Scientist: The target is a DUF4406 domain-containing protein from Treponema: MIVYISGPITGIKNNNTEAFYKMEKALKKSFEKLPYFKIVNPQRLAIRVDAYFKEISRVLKKEKRPRWEDYMRACIAELAGCSHVVVLENYKKSKGVKVELFLAKLLGIPIFFSLEELRNNYKKF

The starting design is a 65-residue minibinder: NIMRDPPEQYPEDLLREFNEAIAAFIKLAGRAFGAGGPTPAEAAELARLFFRILALTKEARRRKR

Folding the sequences together gives this model.
């Protein structure tokens, strides 16, 4: 099971980092014993994108900053390999979440709007 | 992950087509979802671009071997 955390980032305090990592911790607690369990957290992807643009800026001796498109490119690359999507609260106005849910539906990836909903789907028996 | 393999190792023709398709997808998605959601025509184009991206990735992996 490879779970993608979909949630709003733009316009929220600290890019909603607290909500993403809170969900990540809760997912680990719930499913850590499953073989091949993995989480894709967009906050960790954003760190990788930032590091890449820092290196490009250093090499080119010009400031190159990532755009929304650069973050989204990284996120949809990882989403395509996920088996489940879990959606954070207050997602309805998020452009990024709308794109991710559109793609999840195209790929037939099941979407869950809470951890409890995901747990209920994964119940024994 | 199909999207994790598009780096500089694609054949030149496939890399160019891949980069064009993903740039077109991201641009349209940003505009359509920024404006309150895609029209049916925009949704169809987004789907077409995404499946083309997947097809190009699959072909590049096949040729890499």
């Amino acid at each position: 099971m490879i779970v993608y955390i979909s949630g709003p980032i733009t316009g929220i305090k600290n890019n909603n980092t607290e909500a993403f990592y809170k969900m990540e911790k809760a997912l680990k607690k719930s499913f850590e014993k499953l073989p091949y369990f993995k989480i894709v957290n967009p906050q960790r992807l954003a760190i990788r994108v930032d590091a890449y643009f820092k290196e490009i800026s250093r090499v080119l001796k010009k400031e190159k900053r990532p755009r929304w498109e650069d973050y989204m490119r990284a996120c949809i690359a990882e989403l395509a390999g996920c088996s489940h999507v879990v959606v954070l609260e207050n997602y309805k106005k998020s452009k990024g979440v709308k794109v991710e849910l559109f793609l999840a539906k195209l790929l037939g990836i099941p979407i869950f709007f809470s951890l409890e909903e995901l747990r209920n789907n994964y119940k024994k028996f | 992950n199909i999207m994790r393999d598009p780096p500089e190792q694609y054949p030149e023709d496939l890399l160019r087509e891949f980069n064009e398709a993903i740039a077109a997808f991201i641009k349209l998605a940003g505009r359509a979802f920024g404006a309150g959601g895609p029209t049916p025509a925009e949704a169809a184009e987004l789907a077409r671009l995404f499946f083309r991206i997947l097809a190009l990735t699959k072909e590049a992996r096949r040729r890499k071997r």

How does it sit?

Colleague: Two binder helices lie against a largely helical surface. On the first, I22 meets target R73, I26 meets target E69, and F33 nestles among target K95, K98, V99 and F102. The second covers target F102, L103, L106 and L107, while the binder's N-terminal loop reaches target E78. These structures, and all the effects on binding, come from computation rather than experiment.

Scientist: Taking that design as the incumbent, what does F33D do?

Colleague: Predicted affinity falls sharply, and the variant has no reliable pose. Aspartate probably cannot replace the ring's packing against target V99 and F102, even with lysines nearby to complement its charge.

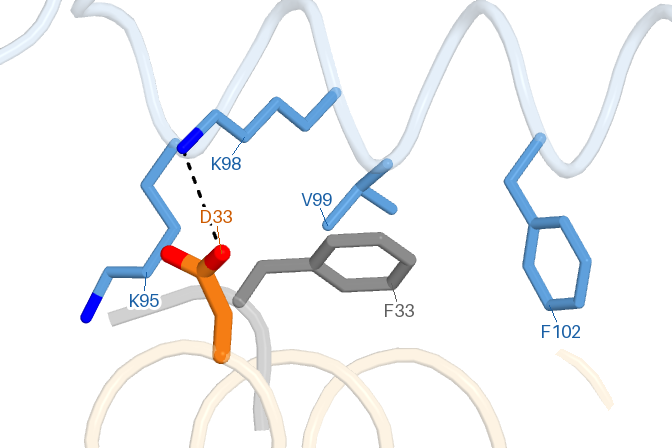
F33D beside target K95, K98, V99 and F102, with the old side chain gray, the new one orange and target residues blue. Throughout, dashed lines are the polar contacts of just the one model drawn; only those that persist from model to model count as bonds in the text.

Scientist: And G34L, next along the helix?

Colleague: Predicted affinity is far lower. The glycine only grazes target K95, and with leucine no convincing complex emerges. The site may lack room, or the backbone may need glycine's flexibility.

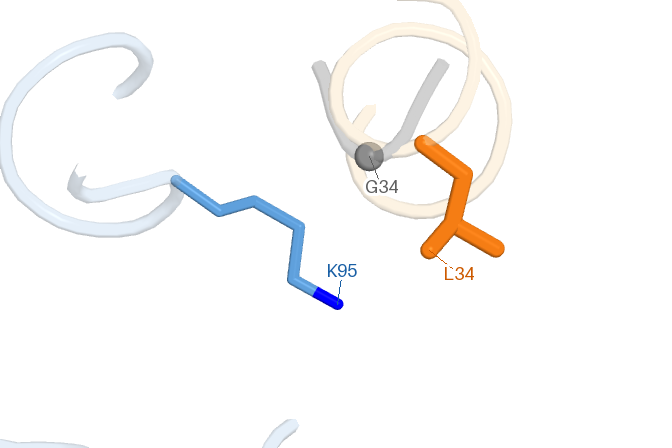
G34L near target K95, with the variant overlaid on the earlier pose.

Scientist: What about F33Y+A47I?

Colleague: That brings a large fall in predicted affinity and leaves the pose uncertain. Tyrosine adds a hydroxyl to the ring beside target F102, while isoleucine enlarges a second-helix residue resting on target L106. Either could crowd the interface.

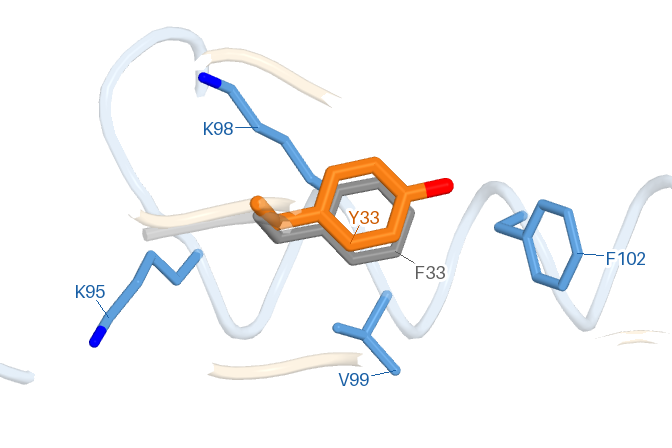
F33Y with target K95, K98, V99 and F102.

Scientist: How does I22W fare, on the first helix?

Colleague: Predicted affinity rises greatly, making this the incumbent. Isoleucine touches target R73, whereas tryptophan reaches both R73 and I76. Its broad ring plausibly lies along the arginine while covering more hydrophobic surface.

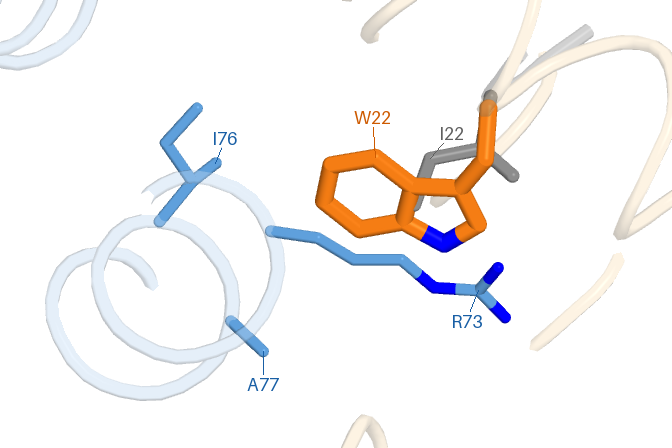
I22W with target R73, I76 and A77.

Scientist: What happens with M3I+I26R?

Colleague: Predicted affinity falls a long way. In the binder's loop, residue 3 moves from target A77 and A80 to R48 and V49. Binder R26 gives up target M72 for W68 and forms a salt bridge with E69. The pose shifts, adding some packing elsewhere but costing binder N1 its hydrogen bond to the target A77 backbone. Neither replacement can be blamed alone.

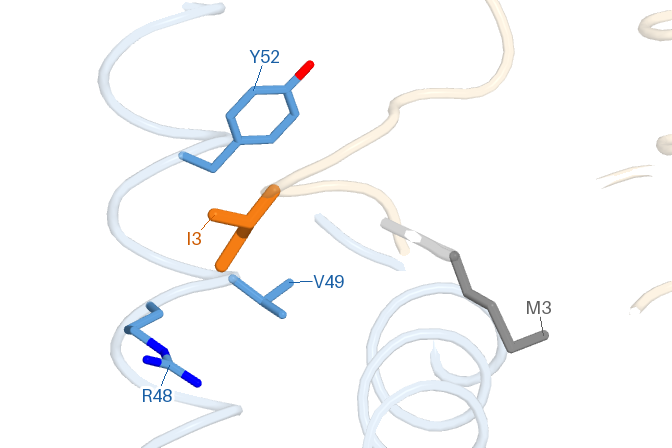
M3I near target R48, V49 and Y52, with the old binder overlaid on the new pose.

Scientist: And L46Y, on the second helix?

Colleague: This variant has much lower predicted affinity and no dependable placement. Leucine rests against target F102, in a hydrophobic spot that may not accommodate a longer, polar-tipped ring.

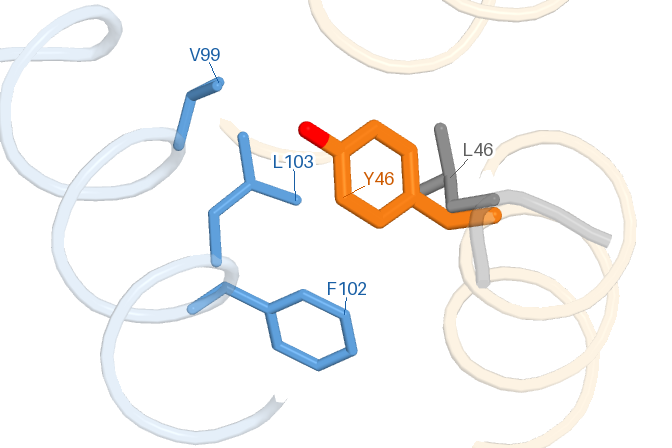
L46Y beside target V99, F102 and L103.

Scientist: What does W22D do?

Colleague: Predicted affinity falls steeply, with no trustworthy pose. Aspartate could in principle pair with target R73, but losing the ring's packing on R73 and I76 seems to matter more.

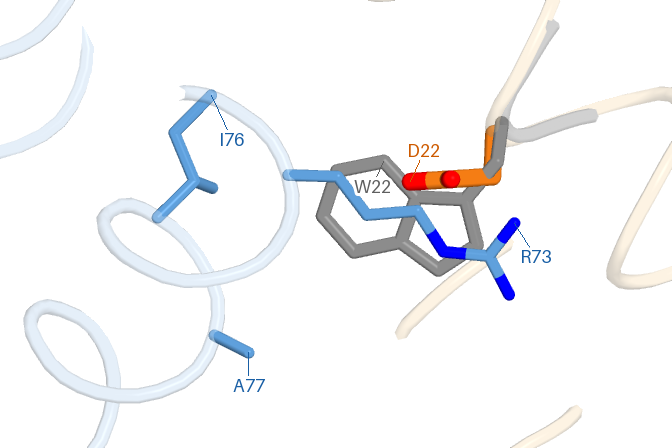
W22D near target R73, I76 and A77, with the variant overlaid on the earlier pose.

Scientist: And W22Q?

Colleague: Predicted affinity is lower. Glutamine still lies against target R73 and hydrogen-bonds to it, but the target I76 contact disappears, as does binder N19's hydrogen bond to R73. Broad coverage appears more valuable than this polar contact, and W22 stays.

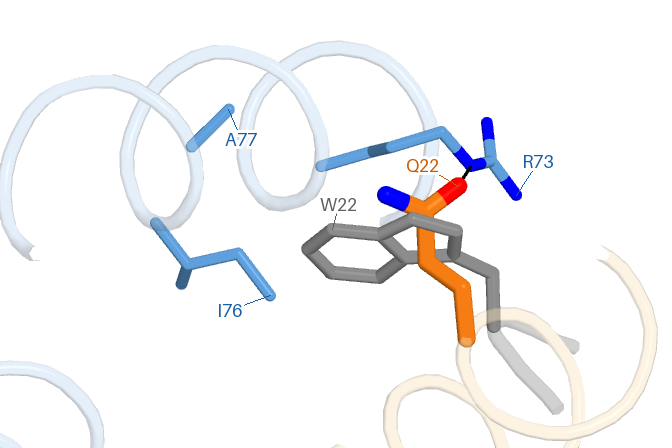
W22Q with target R73, I76 and A77.

Scientist: How about F33I?

Colleague: Predicted affinity is far lower, and the binder cannot be placed with confidence. Hydrophobicity alone is apparently insufficient: a short, branched side chain may not span target K98, V99 and F102 as phenylalanine does.

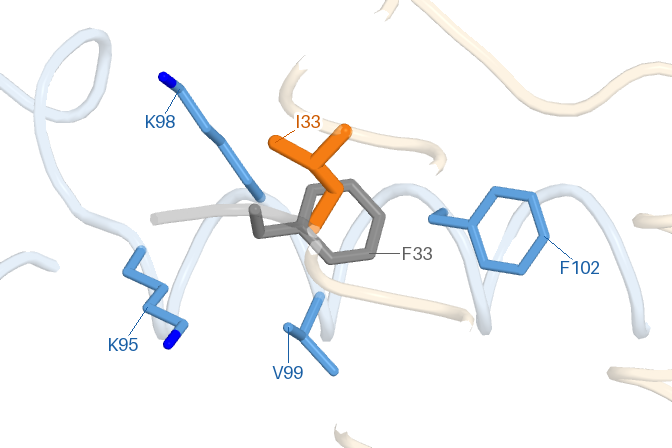
F33I among target K95, K98, V99 and F102.

Scientist: What comes of I26L, on the first helix?

Colleague: Predicted affinity rises, and L26 joins W22 in the incumbent. Leucine keeps the contact with target E69 and trades M72 for R73, while binder F25 picks up target V99. Moving the branch point away from the backbone may improve the fit, and leucine generally suits helices better.

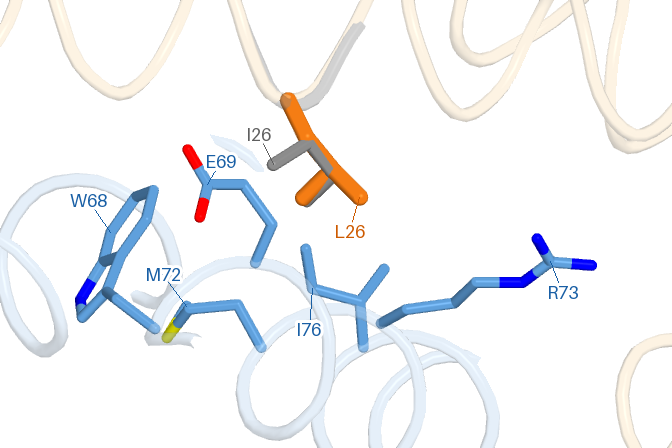
I26L with target W68, E69, M72, R73 and I76.

Scientist: And A24K+G30S, on the same helix?

Colleague: Predicted affinity is essentially unchanged, so neither is kept. Binder residue 24 has no lasting target contact in either form. The glycine at 30 only brushes target W68 and K95; serine sits against both and hydrogen-bonds to K95. Binder L26, however, loses target R73.

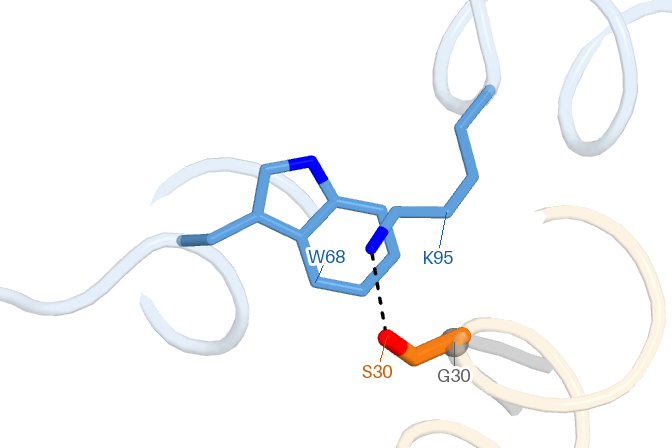
G30S beside target W68 and K95.

Scientist: What about F25Y+G30A?

Colleague: Predicted affinity falls heavily, and no clear pose remains. Binder F25 lies on target V99 and L103, where burying a hydroxyl could be costly. Alanine also adds a methyl near target W68 and K95, so the cause is unresolved.

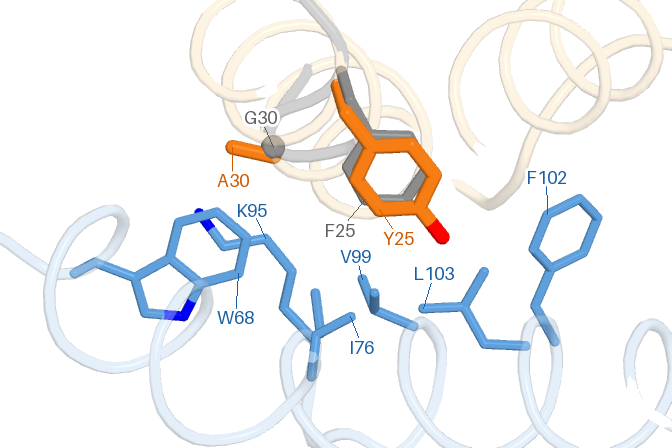
F25Y+G30A overlaid on the earlier pose, with target W68, I76, K95, V99, F102 and L103.

Scientist: How does F18E+L26K compare?

Colleague: Its predicted affinity is much lower. Binder residue 18 goes from skimming target R73 to forming a salt bridge with it. At 26, leucine's packing on target E69 and R73 gives way to glancing contact with W68 and E69, and the pose shifts. The new charge pair may not repay the lost packing.

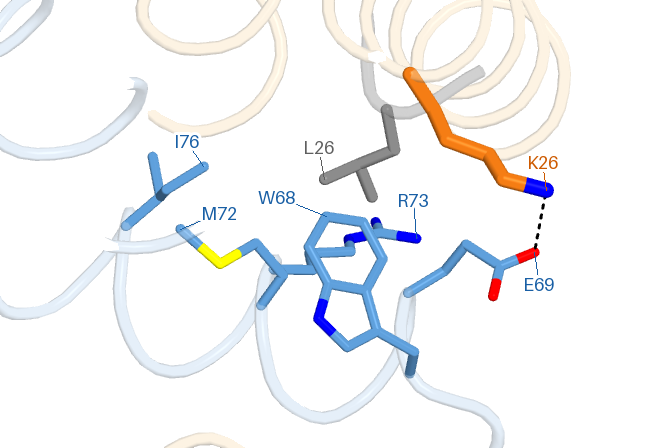
L26K with target W68, E69, M72, R73 and I76.

Scientist: And R4F+A60L?

Colleague: Predicted affinity is higher, and both replacements enter the incumbent. Binder loop residue 4 exchanges a salt bridge with target E78 for packing against R48, V49 and Y52. Binder N1 gains hydrogen bonds to target E78 and the A74 backbone, and binder M3 gains target V49, though binder F25 loses target V99. Residue 60, on the binder's second helix, makes no consistent contact before or after. That makes F4 the likelier contributor, but no variant separates them.

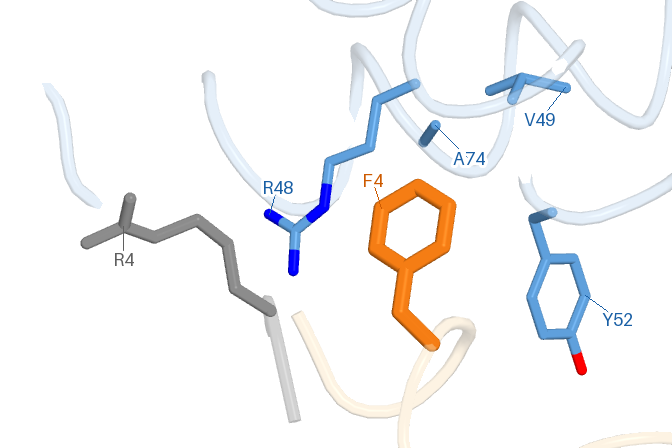
R4F near target R48, V49, Y52 and A74, with the old binder overlaid on the new pose.

Scientist: What does A29F+F33E do?

Colleague: Predicted affinity falls. Where alanine hardly reaches target V99, binder F29 covers K98, V99 and F102, much of the former ring's patch. Binder E33 retains target K95 and K98, forming a salt bridge with the latter. Binder F50 gains target L106, but binder M3 and L26 both lose target R73. The relocated ring may compensate only in part.

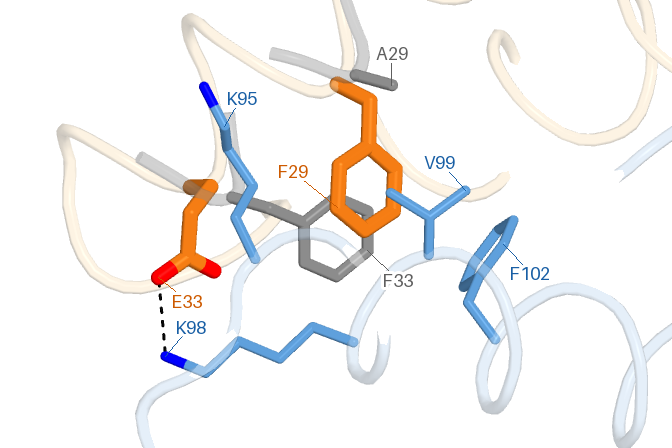
A29F+F33E with target K95, K98, V99 and F102.

Scientist: How about N1G+G30D?

Colleague: Predicted affinity stays about level, and the incumbent stands. Binder D30 meets target W68 and forms a salt bridge with K95, but lies near the similarly charged E69. Binder residue 1 loses both hydrogen bonds, merely grazing target R48, and binder M3 loses target V49. Gains and losses may cancel.

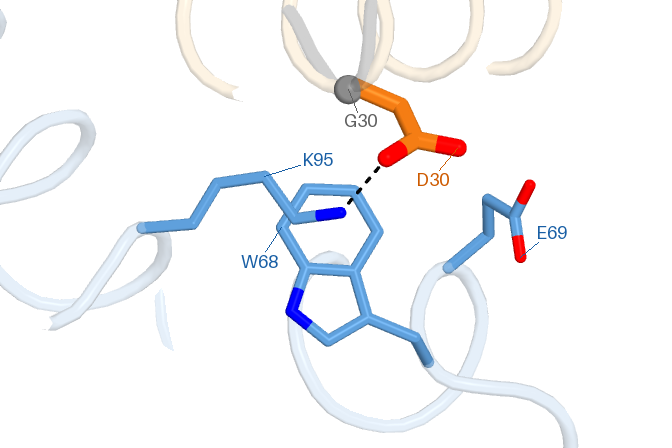
G30D beside target W68, E69 and K95.

Scientist: And G30S alone?

Colleague: There is little change in predicted affinity, so glycine stays. Serine turns faint contacts into packing on target W68 and a hydrogen bond to K95. The contacts do not explain why that brings no benefit.

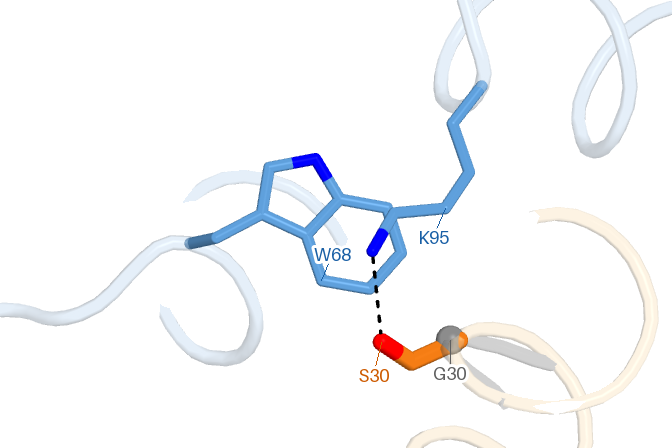
G30S with target W68 and K95.

Scientist: Which design is best overall?

Colleague: The one carrying R4F+I22W+I26L+A60L, with a confidently modelled interface and far higher predicted affinity than the start: NIMFDPPEQYPEDLLREFNEAWAAFLKLAGRAFGAGGPTPAEAAELARLFFRILALTKELRRRKR

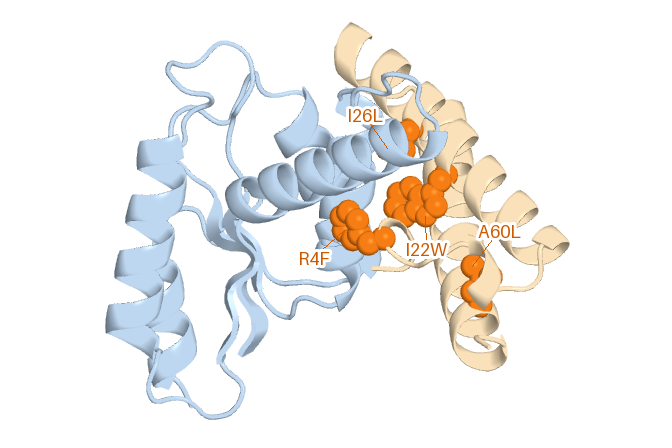
The final complex, with the target pale blue, the binder pale orange and the side chains of R4F+I22W+I26L+A60L as orange spheres.

Scientist: So what does this target want from a binder?

Colleague: The predictions favor closely fitted hydrophobic packing, including against the long side chains of charged target residues. On the binder's first helix, that means tryptophan at 22 over target R73, I76 and A77, leucine at 26 against target E69, M72 and R73, and phenylalanine at 33 across target K95, K98, V99 and F102. Binder F25, A43, L46, A47 and F50 together cover target F102, L103, L106 and L107.

In the binder's loop, phenylalanine at 4 appears to suit target R48, V49 and Y52, with binder M3 packing alongside. Binder N1 and N19 supply hydrogen bonds.

The predictions argue against small polar residues at binder position 22, replacing F33, leucine at 34 and tyrosine at 46. Variants with a positive charge at 26 also fare poorly, though each carries a second replacement. Added polar contacts at 30 bring no clear gain, and giving up fitted packing for a salt bridge is best avoided.